# Side-chain changes in a minibinder against flavoprotein MioC

The target is MioC, a bacterial flavoprotein. The site considered here is a mostly helical surface with adjoining loops, where hydrophobic side chains sit among charged ones.

Target sequence: MLKIIFGTESGNAEMAAEDMAAVLTEAGIEAKAVAMDDYDVNGLTDEEHVILMTSTYGEGELPMTTLPFYESLKTLSPNLSGIKFSAFGLGDSTYETYNQAIKTLMALMTELGARQVGEPGFHDAALPYTVSDMAVCWASRQFIIA

Starting minibinder, 67 residues: SELEEELRELRRLMIIVLPLMAEVLENNGDSEEGVEEFQELAPLARAIRRIYRAKKKEKDEEDDHHQ

The two are predicted to dock like this:
Amino acid sequence: MLKIIFGTESGNAEMAAEDMAAVLTEAGIEAKAVAMDDYDVNGLTDEEHVILMTSTYGEGELPMTTLPFYESLKTLSPNLSGIKFSAFGLGDSTYETYNQAIKTLMALMTELGARQVGEPGFHDAALPYTVSDMAVCWASRQFIIA
Amino acid sequence: SELEEELRELRRLMIIVLPLMAEVLENNGDSEEGVEEFQELAPLARAIRRIYRAKKKEKDEEDDHHQ
């Protein structure tokens, strides 16, 4: 089971995570979207591979549901050397802090020993594509194609 | 079964179309040509996914009756 653990302020990351899960499932990869405020960080050590997804808020800040997840993870400080992760961010390239929230999560996951698999994906609000279109295309490239 | 073969073929089509859309984004995503090409492929991907979901639901109902 590939879990897509998402953090959001306004619901855009939730919609994209659910579409990503649906596309992966339709392609034969069992996947599920899980909100960060519904996920117990103690369970990360039991995962094989997770997708982390978050938007960026304000001037590079973590969104409302991402911040508690990040702080709990930082405080717990588990050994994640047994897990892999992939990362997808929502942002806007017209700002210098675009997609900073997902980069902050990537850094913490790596510090805790998790192995990043593949290149991170980035939605860019400055381009004329929906969040879901970009997330689905990124996921298909990462998980459906050899 | 016939449904299994159809699902396999629809999955094969998704494996073709979705990466083409991703390639457009990587190579031409910030150009008018890339936007147009993406918008031509997106309805095709949506149609394939819609048909797949209907066939998958039919297959799941068939399997439940075989238990």

All structures and outcomes here come from a structure prediction model rather than from measurement, so real binding may differ. Each candidate is made from the best design so far, the incumbent, and compared with it. The first incumbent is the starting design, which the model cannot place reliably on MioC.

## L25Q

L25Q, in the binder's first helix, gives a poorer predicted binder. It trades a hydrophobic side chain for a polar amide of similar size. Neither version docks convincingly, so there are no contacts to explain the difference.

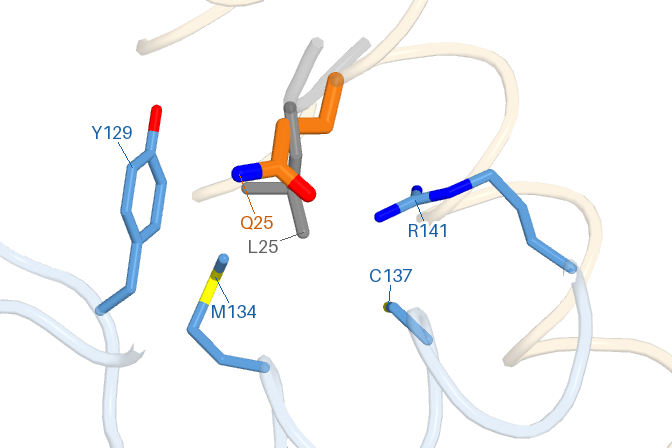
L25Q, with the old side chain in gray, the new one in orange, and target Y129, M134, C137 and R141 in blue. The close-ups each come from a single predicted structure, whose polar contacts are dashed; a bond that most other predictions lack is treated as absent in the text.

## L18Q

With L18Q, earlier in the same helix, the candidate is a poorer predicted binder. Losing leucine may remove useful nonpolar surface, but without a dependable pose that is only a guess.

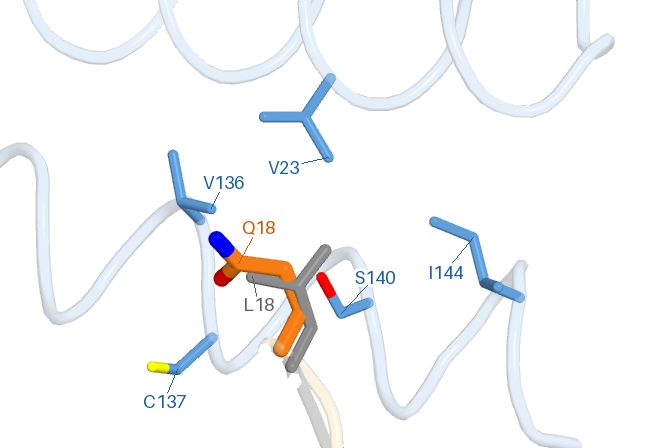
L18Q beside target V23, V136, C137, S140 and I144.

## R49V

R49V, in the second helix, makes a poorer predicted binder. A long, positive side chain becomes a short, branched one that is less suited to helices. The placement stays uncertain, so the cause is unclear.

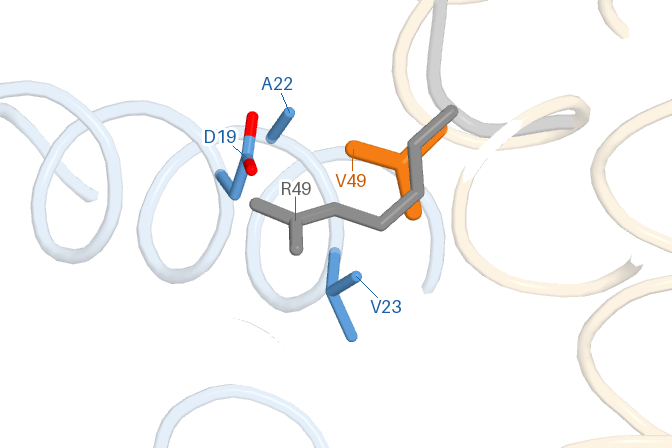
R49V near target D19, A22 and V23, with the old binder laid onto the new pose.

## F38V

The second-helix change F38V yields a poorer predicted binder. Valine is still hydrophobic but lacks the ring's reach, so size may matter, though neither design offers trustworthy contacts to check.

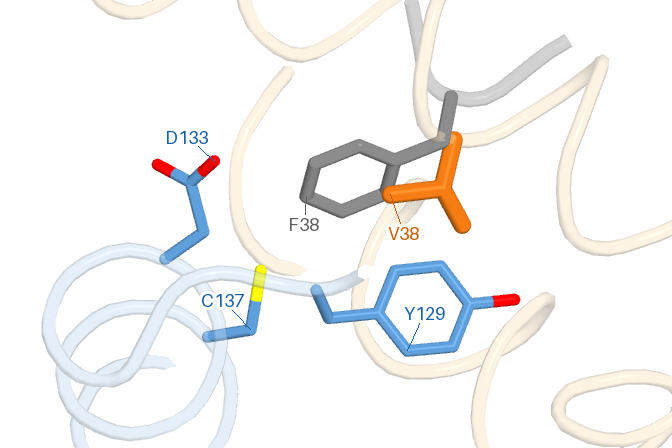
F38V with target Y129, D133 and C137.

## Y52E

Y52E puts an acid in place of an aromatic ring late in the second helix, and the result is a poorer predicted binder. The docking is still unresolved, and the starting design remains the incumbent.

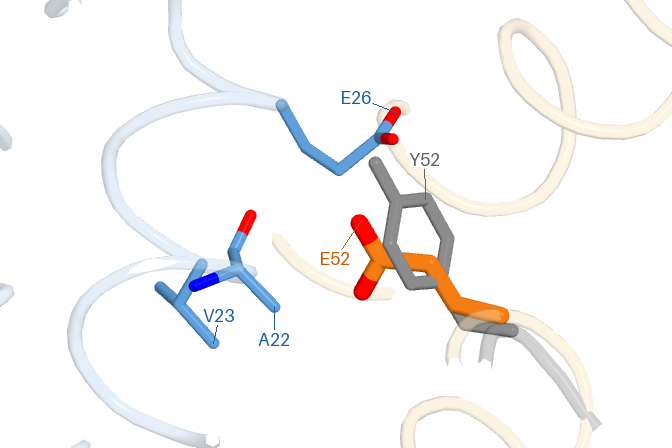
Y52E near target A22, V23 and E26, with the old binder laid onto the new pose.

## A22V/Y52W

A22V/Y52W, one change in each helix, produces a better predicted binder and becomes the incumbent. The model now settles on a pose. Binder V22 rests against target C137 and I145, while binder W52 lies against target T25 and E26.

Both changes add nonpolar surface. Valine plausibly fills space that alanine cannot, and tryptophan offers a broad face to the carbon atoms of the threonine and glutamate. Since they arrive together, neither can take the credit alone.

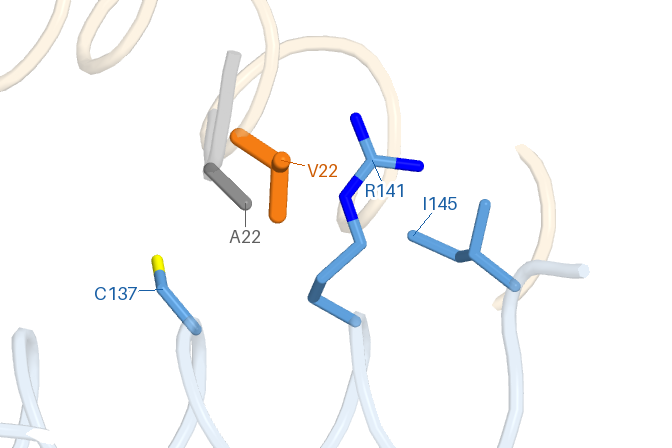
A22V with target C137, R141 and I145.

## L10F/L25M

Combining L10F/L25M in the first helix gives a far poorer predicted binder. In the incumbent, binder L10 only grazes target E26, whereas binder L25 nestles among target Y129, M134 and C137. The candidate has no reliable placement. Flexible methionine may fit that patch less well, or phenylalanine may crowd its surroundings, and the two effects cannot be separated.

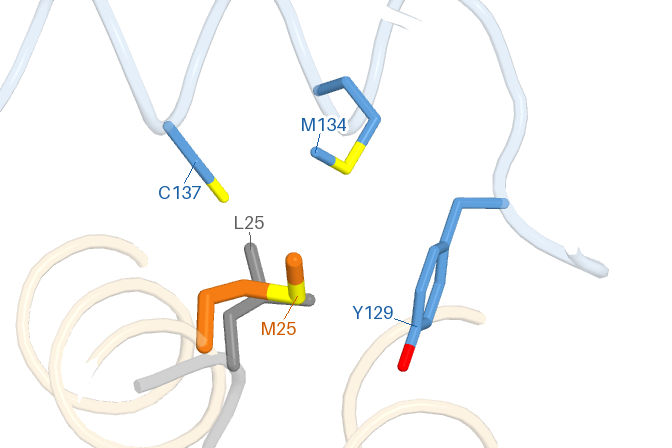
L25M with target Y129, M134 and C137.

## P43A

P43A, in the second helix, leaves a comparable predicted binder and is not carried forward. Neither residue keeps up contact with MioC. Elsewhere, binder V22 gains target R141 and binder V35 gains target Y129, while binder M21 and L25 lose target C137. The hydrogen bond from binder R11 moves from the backbone of target A27 to that of E26. These shifts may roughly cancel.

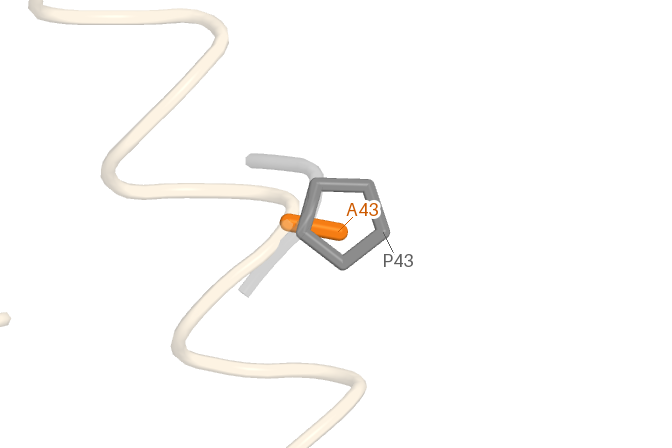
P43A, with no target residue close enough to be drawn.

## L25P

The L25P candidate is a much poorer predicted binder. The leucine that meets target Y129, M134 and C137 is gone, and the pose becomes uncertain. Proline has little reach and lacks the backbone NH that helices use for hydrogen bonding, so it probably harms both the packing and the first helix.

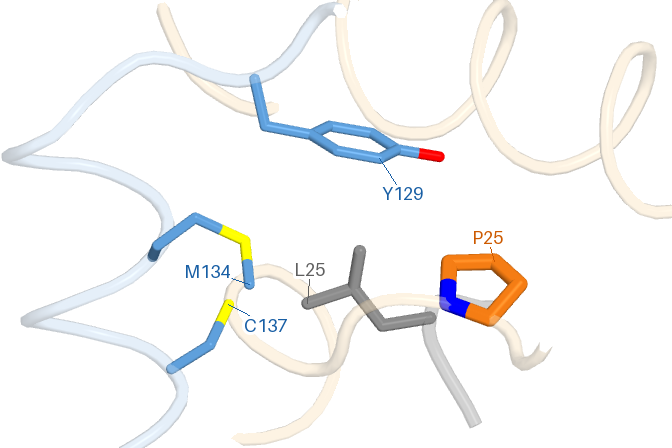
L25P near target Y129, M134 and C137, with the variant laid onto the earlier design's pose.

## V35A/Q39R

V35A/Q39R, both in the second helix, results in a far poorer predicted binder. In the incumbent, binder V35 touches P128 in a target loop, and binder Q39 hydrogen-bonds to that proline's backbone. The candidate cannot be placed with confidence. Alanine may leave a gap, or arginine may be too long to reproduce the hydrogen bond, or both.

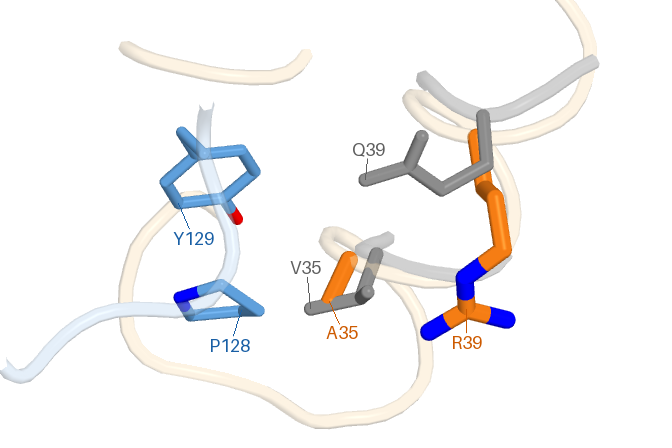
V35A/Q39R with target P128 and Y129.

## R46Q

R46Q, in the second helix, is a poorer predicted binder. Binder R46 forms a salt bridge with target D133, which the shorter, neutral glutamine only brushes. Binder Q39 also loses its hydrogen bond to target P128, and binder R49 its contact with target A22. Binder V22 gains target R141, but that apparently does not make up for the lost charge pair and the other losses.

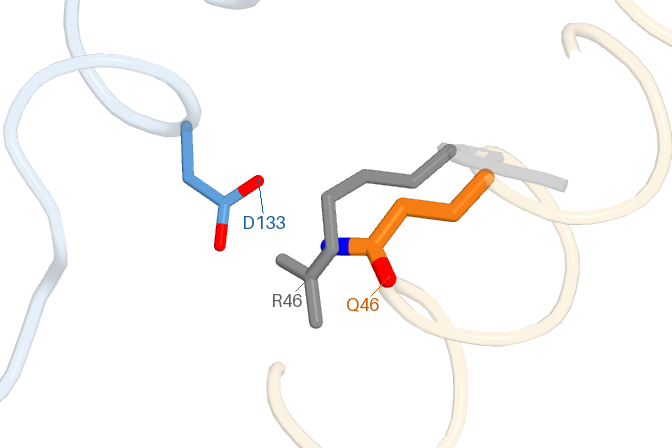
R46Q with target D133.

## V35W

V35W makes a much poorer predicted binder. Valine sits against target P128, but with tryptophan the model no longer finds a convincing pose. The likely reading is that the space beside this target loop cannot take such a large ring system.

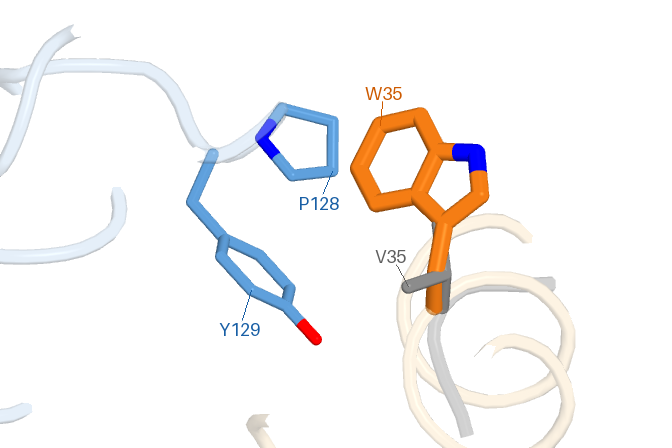
V35W with target P128 and Y129.

## M14Y

With M14Y in the first helix, the design is a far poorer predicted binder. Binder M14 lies against target V23 and E26, and its replacement leaves the docking unresolved. Methionine can bend to follow a surface, whereas tyrosine brings a rigid ring and a hydroxyl that may not fit here.

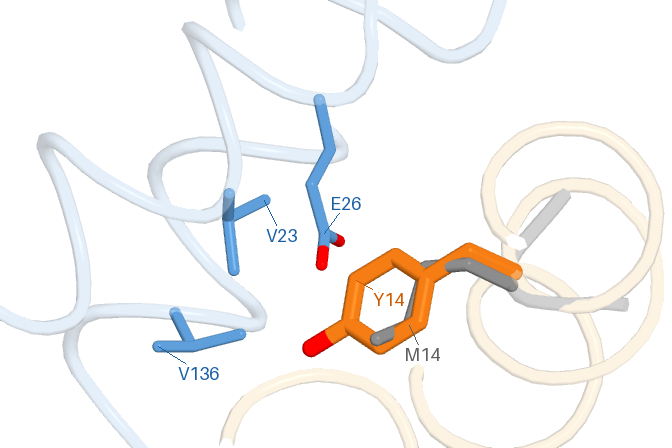
M14Y with target V23, E26 and V136.

## E6Q

E6Q, early in the first helix, gives a better predicted binder and joins A22V/Y52W in the incumbent. Neither side chain has a lasting contact with MioC. Binder R11 exchanges its packing and backbone hydrogen bond with target A27 for a salt bridge to target E26. Binder V22 gains target R141, binder R49 gains target S132, and binder M14 loses target E26.

Removing a negative charge may suit a site containing target D19, E26 and D133, but any such effect is indirect.

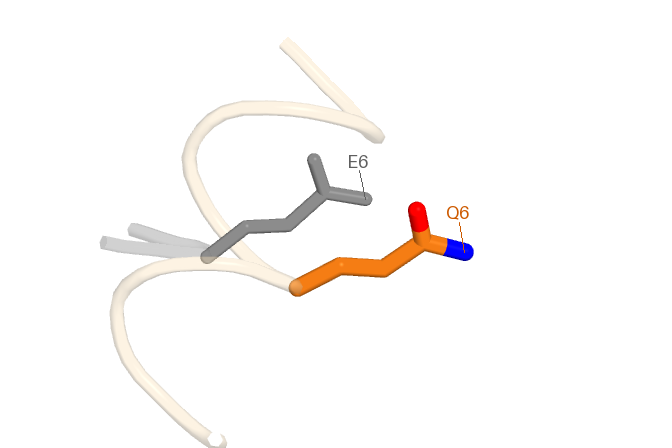
E6Q, with no target residue close enough to be drawn.

## L25Q on A22V/Y52W/E6Q

Made in the current incumbent, L25Q yields a far poorer predicted binder. This time there is a defined interface to lose: binder L25 contacts target Y129, M134 and C137, and with glutamine the placement becomes unreliable. Burying an amide against these largely nonpolar side chains probably costs hydrogen bonds to water without replacing them.

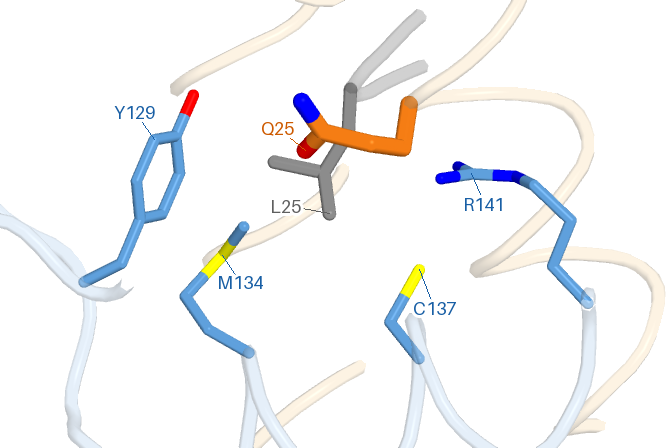
L25Q with target Y129, M134, C137 and R141.

## P19A

P19A, in the first helix, is a better predicted binder and is kept. Alanine touches target I145 just as proline does. Binder R11 regains target A27 and gives up its salt bridge to target E26, binder M14 gains target E26 and A27, and binder R49 loses its packing against target D19 and S132.

With the local partner unchanged, a more regular helix is a plausible explanation. This proline sits within the binding face, which may be why replacing it helps while P43A makes little difference.

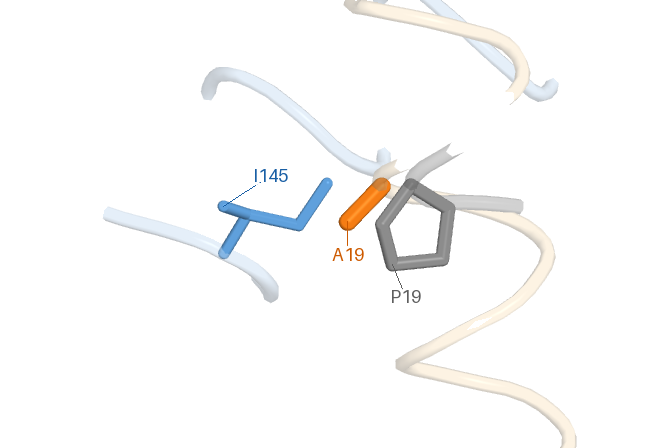
P19A with target I145.

## The resulting design: E6Q/P19A/A22V/Y52W

The best design overall carries E6Q/P19A/A22V/Y52W. It is a far better predicted binder than the starting design, and its interface is modelled with confidence.

Final sequence: SELEEQLRELRRLMIIVLALMVEVLENNGDSEEGVEEFQELAPLARAIRRIWRAKKKEKDEEDDHHQ

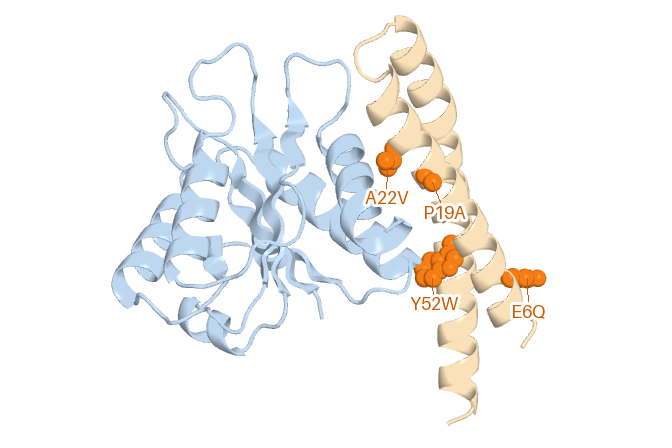
The whole final complex, with MioC in pale blue, the binder in pale orange and the side chains changed by E6Q/P19A/A22V/Y52W as orange spheres.

## What MioC wants from a binder

The predictions favor a first helix with a hydrophobic face of small to medium side chains. Binder L25 meets target Y129, M134 and C137, and every candidate that replaces it fares worse. Binder M21 and V22 also cover target C137, with V22 reaching target R141 and I145. Binder I15, L18 and A19 meet target S140, I144 and I145 respectively, and flexible binder M14 lies against target E26 and A27.

On the second helix, the modelled interface uses compact V35 against target P128 and Y129, and aromatic F38 against target Y129, D133 and C137. Binder W52 rests on target E26, although its benefit is seen only together with V22.

Around this packing, the predictions favor complementary charges. Binder R46 pairs with target D133, binder R49 with target D19 and E26, and binder R53 with target E26, while the binder's own E26 pairs with target R141. Hydrogen bonds link binder R11 to the backbone of target E26, and the backbone of binder G29 to target Y129. Several of these positions are never varied, so their importance is inferred from the pose alone.

For predicted binding, avoid glutamine at binder positions 18 and 25, proline at 19 and 25, bulky rings at 14 and 35, valine at 38, and shorter neutral replacements for the arginines at 46 and 49. Positions outside the interface deserve a look too, since the predictions prefer glutamine to glutamate at binder position 6.